# Nanobody substitutions against an archaeal thioredoxin-like fold protein

The target is a thioredoxin-like fold domain-containing protein from Archaea.

Target sequence: MTIYLEVITSPNCPHSPRAVRLAQNVLKEMHGVAFQEVSMITSQGMQIAQAYGVNATPAIVLNGRISFVGVPAKKVLQKMLDEELKKETEKNSYFF

Starting nanobody, numbered sequentially: EVQLVESGGGLVQAGGSLRLSCVASGIGADLDRMAWYRQPPGNERDWVATIDGDSTRYADSVKGRFTVSRDNAKNTLYLQMNSLEPEDTATYYCWDLRRHIWGQGTLVTVSS

The two are predicted to dock like this:
Amino acid sequence: MTIYLEVITSPNCPHSPRAVRLAQNVLKEMHGVAFQEVSMITSQGMQIAQAYGVNATPAIVLNGRISFVGVPAKKVLQKMLDEELKKETEKNSYFF
Amino acid sequence: EVQLVESGGGLVQAGGSLRLSCVASGIGADLDRMAWYRQPPGNERDWVATIDGDSTRYADSVKGRFTVSRDNAKNTLYLQMNSLEPEDTATYYCWDLRRHIWGQGTLVTVSS
Repeated sequence: MTIYLEVITSPNCPHSPRAVRLAQNVLKEMHGVAFQEVSMITSQGMQIAQAYGVNATPAIVLNGRISFVGVPAKKVLQKMLDEELKKETEKNSYFF
Repeated sequence: EVQLVESGGGLVQAGGSLRLSCVASGIGADLDRMAWYRQPPGNERDWVATIDGDSTRYADSVKGRFTVSRDNAKNTLYLQMNSLEPEDTATYYCWDLRRHIWGQGTLVTVSS
């Protein structure tokens, strides 16, 4: 089961590149996570940001829900991802 | 595994109403985090509405005319569309924000 990590960014936000790099670094040590940067410079990126209700960037979106606004500490991001992976594993274990 | 199927599209006159349905099926299906998008002819998909738990949000162009809702007992997502305009003509898709899956789409044509 794959969880989806999206980092919503904007071109005028100096912290957006830091959030993207943090996500990329954390994912070097993790499996089961699909990552995408969603930039608000494009029309589609703005539509996605609106769909999620993003009002500030960078925003961390896990499985379609805002989980953090800003750049979290590495351990915080790792914990959020671990918890989401645990939820997906528990849901799958009910199918027998 | 999970599949989404939209229905309820058709031809309707301007000022009219239409209710779209999106039925989720498959093991583990739920409708906790869902959205409606639409694709006008020759254009890209535009966000219409989101329902996330008890929260709803709408694009400015549909606020006050469209209502998203769901019936968890039927695994069905709804889009009630009122006061329809020719500019609402599009193929409407439901999107599962959690699972990142699309339905097949249902065509809505609003005539002037």

All structures and binding outcomes here are computational predictions, and none has been measured.

## T50I/R98H

Problem: Binder Thr50 (CDR2) hydrogen-bonds to the backbone of target Ala51. Binder Arg98 (CDR3) forms a salt bridge with target Glu88 and touches Asn63 and Lys91. What does replacing both do?

Solution: The mutant is predicted to be severely damaging. No reliable complex emerges; isoleucine's lack of a hydroxyl is one possible cause.

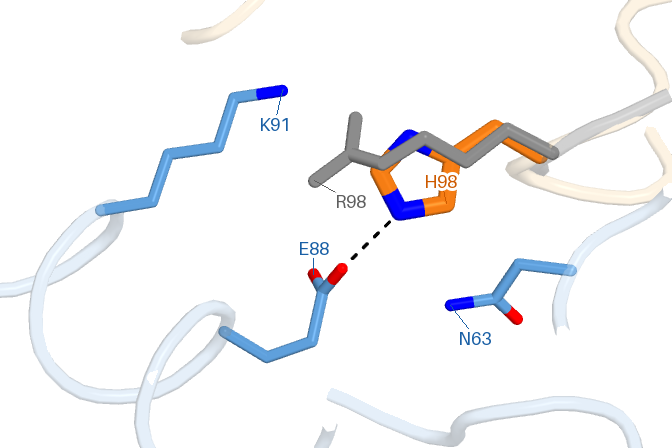
R98H near target Asn63, Glu88 and Lys91, with the old side chain gray, the new orange and target residues blue. Here and below, any dashes link polar atoms that lie close in one sampled model; the text goes by what most predictions agree on, which may be fewer bonds.

## R33Y/L97F

Problem: Binder Arg33 (CDR1) bonds to the target's Asn63 backbone, beside like-charged Arg65. Binder Leu97 (CDR3) rests against target Tyr52. Do aromatics suit these sites?

Solution: They are expected to reduce affinity. Both rings reach target Gly64, but the binder's Asp32 salt bridge and His100 hydrogen bond disappear, suggesting that the rings displace polar pairings.

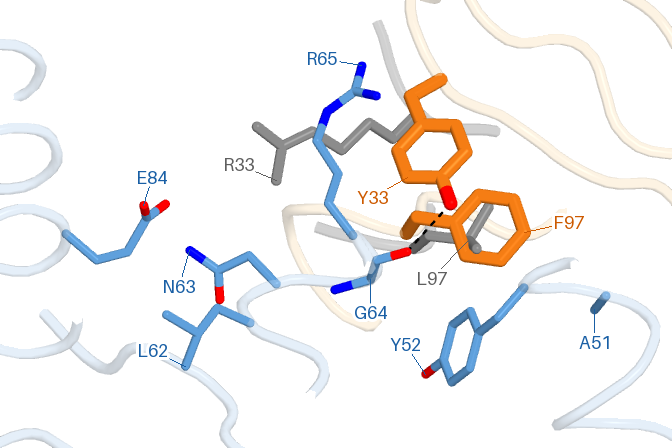
R33Y/L97F near target Tyr52, Gly64 and Arg65.

## L97Y/R98Y

Problem: What if tyrosines replace binder Leu97 and Arg98, the partners of target Tyr52 and Glu88?

Solution: A large drop in affinity is predicted. Both partners remain in contact, but tyrosine cannot keep the salt bridge. Binder Thr50 and His100 also lose their hydrogen bonds, perhaps through crowding.

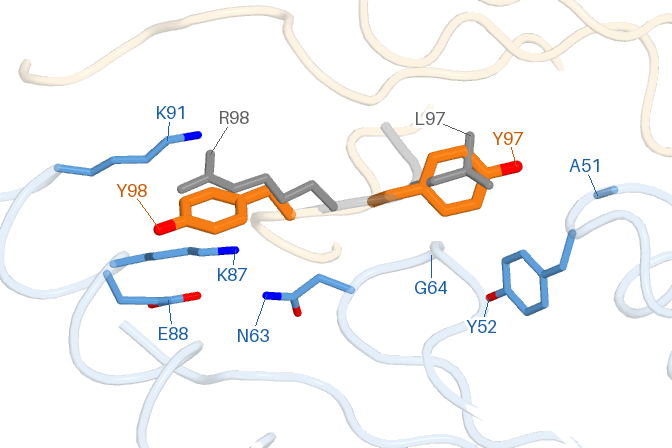
L97Y/R98Y near target Tyr52, Asn63 and Glu88.

## R33Y/R99I

Problem: Binder Arg33 bonds to target Asn63, while binder Arg99 (CDR3) only grazes target Tyr4. Can both charges go?

Solution: Their removal is predicted to be highly damaging. Binder Tyr33 bonds to the target's Gly64 backbone instead, and Ile99 stays peripheral. These modest shifts hardly explain so large a loss.

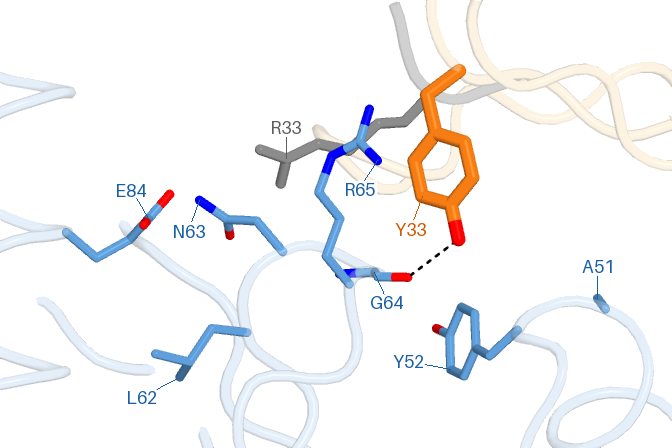
R33Y near target Asn63, Gly64 and Arg65.

## D52A/L97E

Problem: Binder Asp52 (CDR2) pairs with target Arg65, and binder Leu97 touches target Tyr52. What follows when one site loses an acid and the other gains one?

Solution: Expected affinity falls sharply. Binder Ala52 makes no lasting contact, and Glu97 sets a charge against the target's ring. Either could be costly.

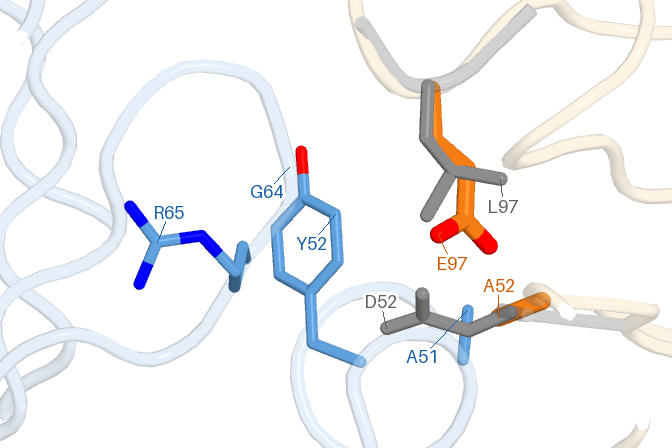
D52A/L97E near target Arg65 and Tyr52.

## D32N/L97Y

Problem: Binder Asp32 (CDR1) also forms a salt bridge with target Arg65. How does its neutral amide fare, with tyrosine replacing binder Leu97 against target Tyr52?

Solution: The pair is predicted to be damaging. Binder Asn32 scarcely reaches target Arg65, while Thr50 and His100 again lose their hydrogen bonds. Added contact with target Gly64 apparently cannot compensate.

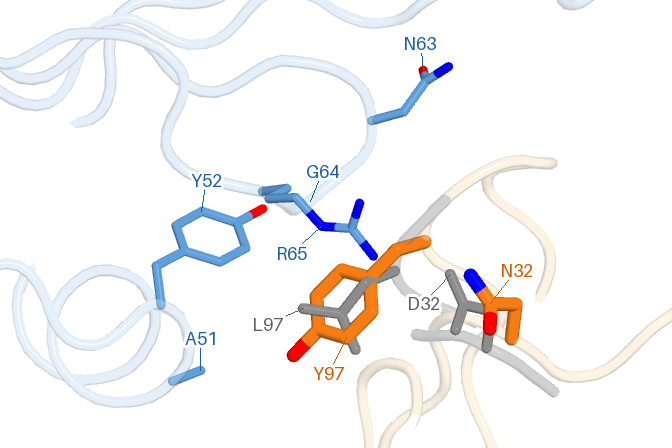
D32N/L97Y near target Arg65, Tyr52 and Gly64.

## T50Y/D52W/R57A

Problem: In the binder's CDR2, Thr50 bonds to target Ala51, Asp52 pairs with target Arg65, and Arg57 bonds to the target's Gln50 and Ala51 backbone. Can all three change?

Solution: This is expected to reduce affinity greatly, and no dependable binding mode appears. Removing three polar anchors together may be too much.

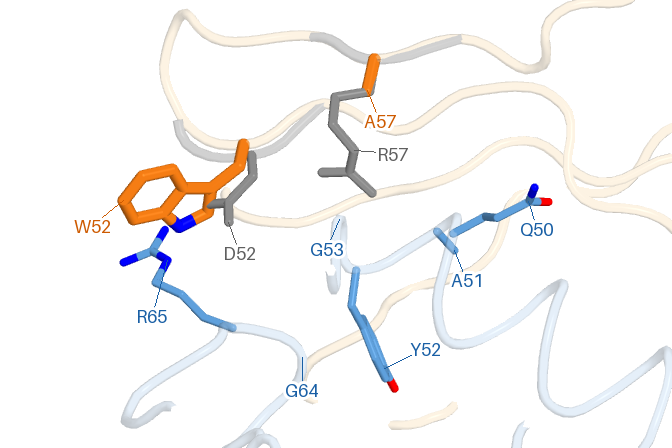
D52W/R57A laid onto the earlier design's pose, near target Gln50, Ala51 and Arg65.

## G28R/R57W

Problem: Binder Gly28 (CDR1) brushes target Phe95. Binder Arg57, besides its backbone bonds, lies against target Tyr52 and Gly53. What do larger residues bring?

Solution: The mutant is predicted to be advantageous and becomes the working design. Binder Trp57 keeps the bonds and adds packing on target Ala51, plausibly because indole combines a hydrogen-bond donor with a broad face. Binder Arg28 bonds to the target's Lys91 backbone and touches Asn92 and Phe95, so credit cannot be assigned.

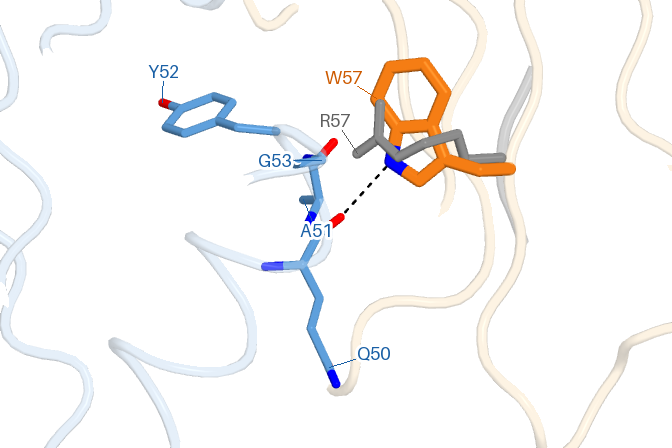
R57W near target Gln50, Ala51, Tyr52 and Gly53.

## I27L/W57Y/R99Y

Problem: Binder Ile27 (CDR1) now lacks a steady partner, Trp57 covers target Ala51 through Gly53, and Arg99 skims target Tyr4. How do leucine and two tyrosines compare?

Solution: Predicted affinity drops steeply from the working design. Binder Leu27 reaches target Phe96 and Tyr99 remains marginal. Binder Tyr57 keeps the packing but shifts its backbone bonds away from target Gln50, and binder Arg28 loses its bond, hinting at a less favorable seating.

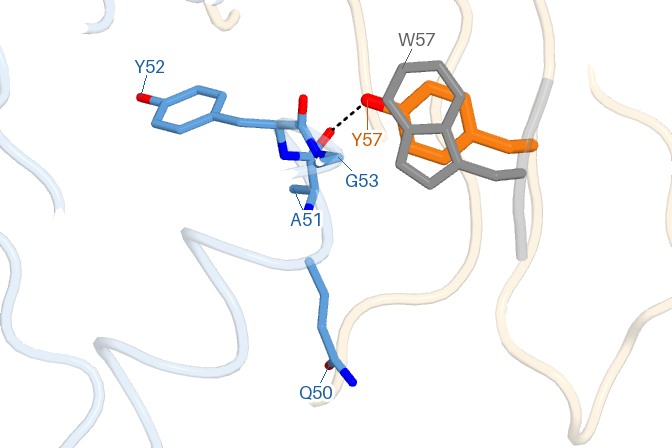
W57Y near target Gln50, Ala51, Tyr52 and Gly53.

## D32E/T50F

Problem: Binder Asp32 pairs with target Arg65, and binder Thr50 bonds to target Ala51. Is there room for a longer acid and a ring?

Solution: The combination is predicted to be very damaging and yields no trustworthy pose. Glutamate keeps the charge, so suspicion leans toward phenylalanine, which is bulky and lacks the hydroxyl.

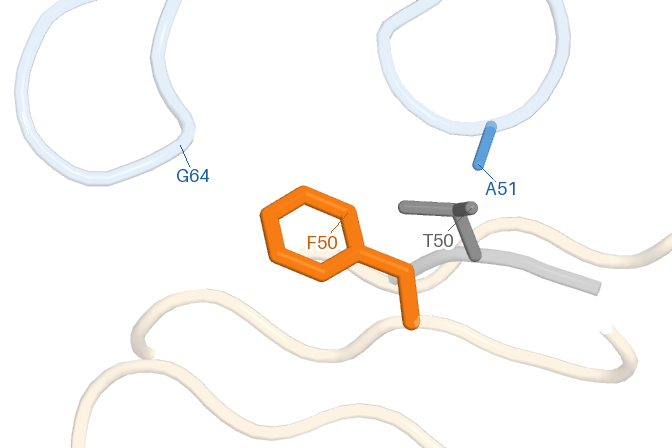
T50F near target Ala51 and Gly64.

## R28I/R33N/W57R

Problem: Binder Arg28, Arg33 and Trp57 bond to the target backbone at Lys91, Asn63 and Gln50/Ala51, respectively. What happens when all are replaced?

Solution: The mutant is expected to reduce affinity substantially. Binder Ile28 only brushes target Phe95, Asn33 switches to target Gly64, and the restored Arg57 packs against target Gly53 alone. Thinner packing may contribute.

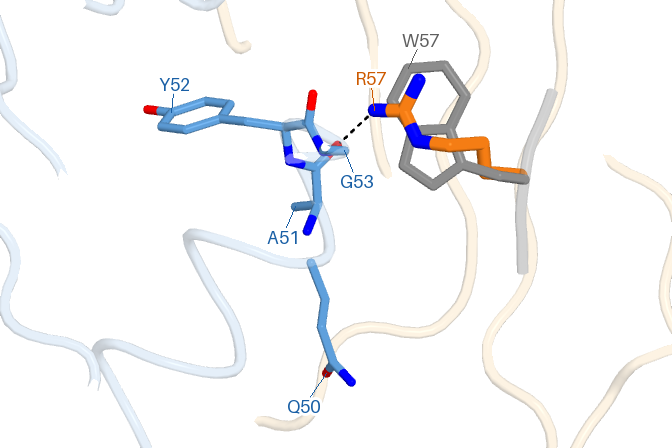
W57R near target Ala51, Tyr52 and Gly53.

## I27L/L97F

Problem: Binder Ile27 has no stable contact, while Leu97 touches target Tyr52 and Gly64 in the working design. What do two hydrophobic swaps achieve?

Solution: They are predicted to be strongly damaging. Binder Leu27 finds no partner. Phe97 adds target Ala51, but binder Arg98 leaves target Asn63 and binder His100 loses its bond to target Glu6. The ring probably disturbs its CDR3 neighbors.

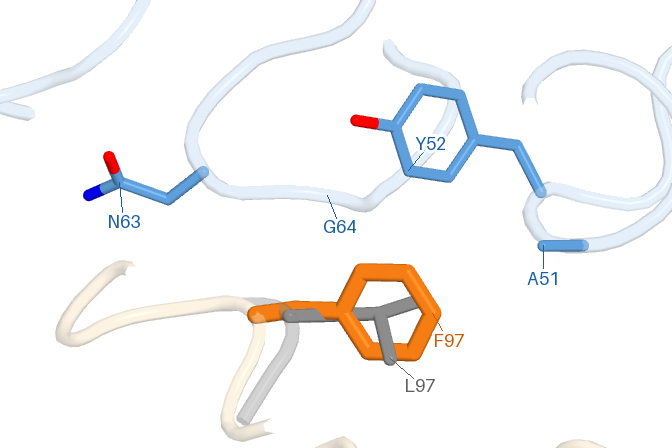
L97F near target Ala51, Tyr52 and Gly64.

## R28P/W57T

Problem: Binder Arg28 lies along target Lys91, Asn92 and Phe95, and binder Trp57 covers target Ala51 through Gly53. Will compact residues serve?

Solution: A major loss of affinity is expected. Neither new residue holds a contact. Threonine is probably too short, and proline may also constrain CDR1.

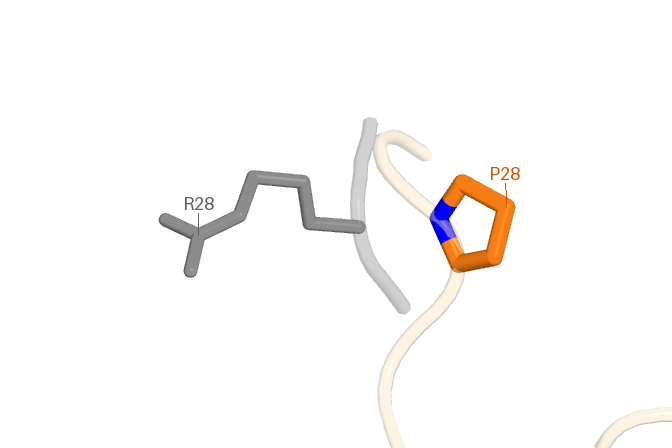
R28P with the old binder laid onto the new pose, and no target residue close enough to draw.

## R28S/R98H/H100R

Problem: Binder Arg28 bonds to target Lys91. Binder Arg98 pairs with target Glu88 near like-charged Lys91, and binder His100 (CDR3) bonds to target Glu6 beside Tyr4. What comes of moving the CDR3 charge and shortening residue 28?

Solution: This mutant is expected to enhance affinity and becomes the working design. Binder Arg100 forms a salt bridge with target Glu6 and still touches Tyr4. Binder His98 hydrogen-bonds to target Glu88 without the nearby repulsion. Better charge placement plausibly outweighs the contacts Ser28 gives up. His98's presence here also points to T50I as the likelier problem in T50I/R98H.

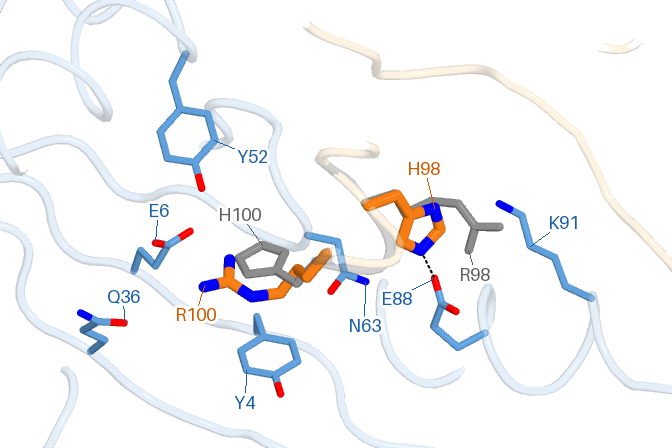
R98H/H100R near target Tyr4, Glu6, Glu88 and Lys91.

## D32I/T50V/R100S

Problem: Binder Asp32, Thr50 and Arg100 engage target Arg65, Ala51 and Glu6, respectively. Can uncharged replacements hold the interface?

Solution: They are predicted to be severely damaging, with no credible complex. Valine mimics threonine's shape without its hydroxyl, and neither salt bridge can form, so missing polar partners are a likely cause.

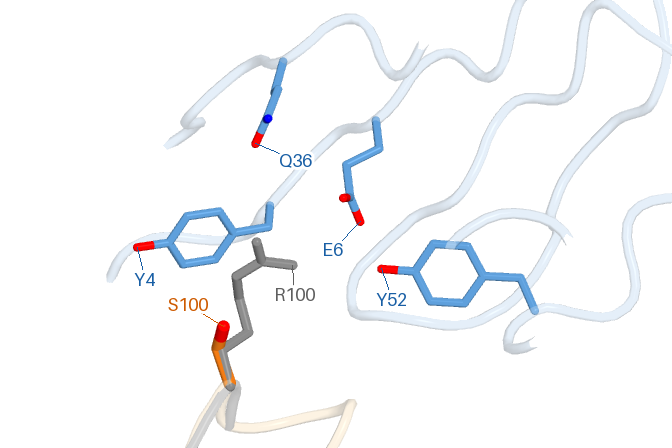
R100S laid onto the earlier design's pose, near target Tyr4 and Glu6.

## T50Y/R100I

Problem: Binder Thr50 bonds to target Ala51, and binder Arg100 pairs with target Glu6. How do tyrosine and isoleucine perform?

Solution: Expected affinity falls far below the working design's, and the pose is uncertain. Tyrosine's hydroxyl probably sits too far out to replace threonine's, while isoleucine offers the target's acid no partner.

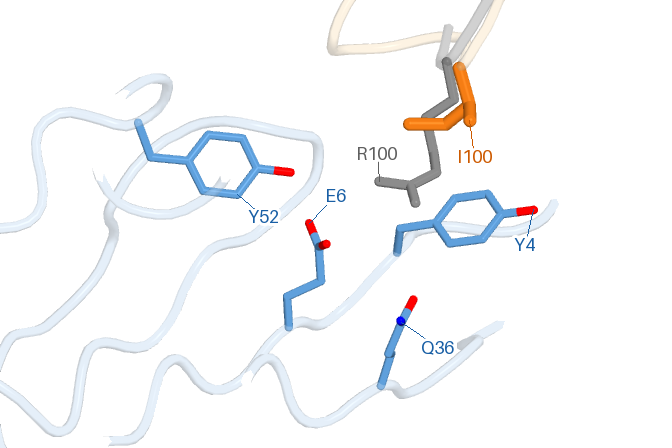
R100I laid onto the earlier design's pose, near target Tyr4 and Glu6.

## D52E/L97Y

Problem: Binder Asp52 pairs with target Arg65, and binder Leu97 meets target Tyr52. Can each grow?

Solution: Enlarging both is predicted to be highly damaging, and no convincing pose results. Glutamate may misplace the charge, and a ring may again crowd CDR3.

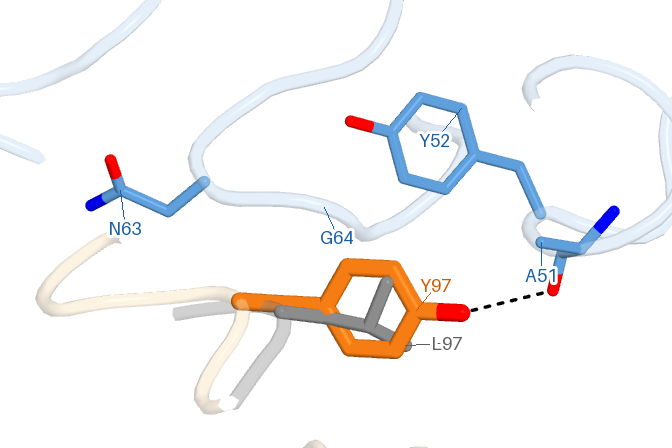
D52E/L97Y, shown at position 97 near target Ala51, Tyr52 and Gly64.

## What this target wants

The best design carries G28S/R57W/R98H/H100R relative to the start. Its interface is confidently modelled, and it is expected to enhance affinity.

Final sequence: EVQLVESGGGLVQAGGSLRLSCVASGISADLDRMAWYRQPPGNERDWVATIDGDSTWYADSVKGRFTVSRDNAKNTLYLQMNSLEPEDTATYYCWDLHRRIWGQGTLVTVSS

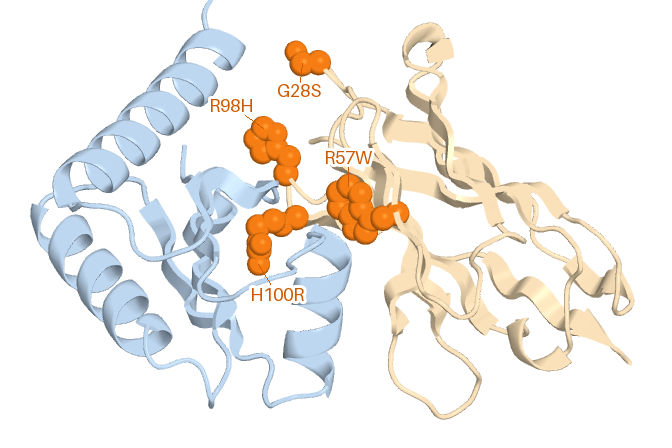
The final complex, with the target pale blue, the binder pale orange and side chains that differ from the start as orange spheres.

Every mutant combines substitutions, so preferences at single positions are inferences. The predictions favor aspartates at binder positions 32 and 52 around target Arg65, with binder Arg33 bonding to the Asn63 backbone. Along target Gln50 through Gly53, they favor the binder's small, hydroxyl-bearing Thr50, broad Trp57 and moderately sized Leu97, alongside the unvaried framework Trp47. In CDR3, they favor Arg100 facing target Glu6, and His98 where target Glu88 adjoins Lys91. Binder position 28 appears to need no contact.

The predictions argue against replacing binder Thr50, which always coincides with an unreliable pose, and against rings or an acid at 97, smaller residues at 57, or neutralizing the salt bridges. Extra packing seems to help only when the polar pairings survive.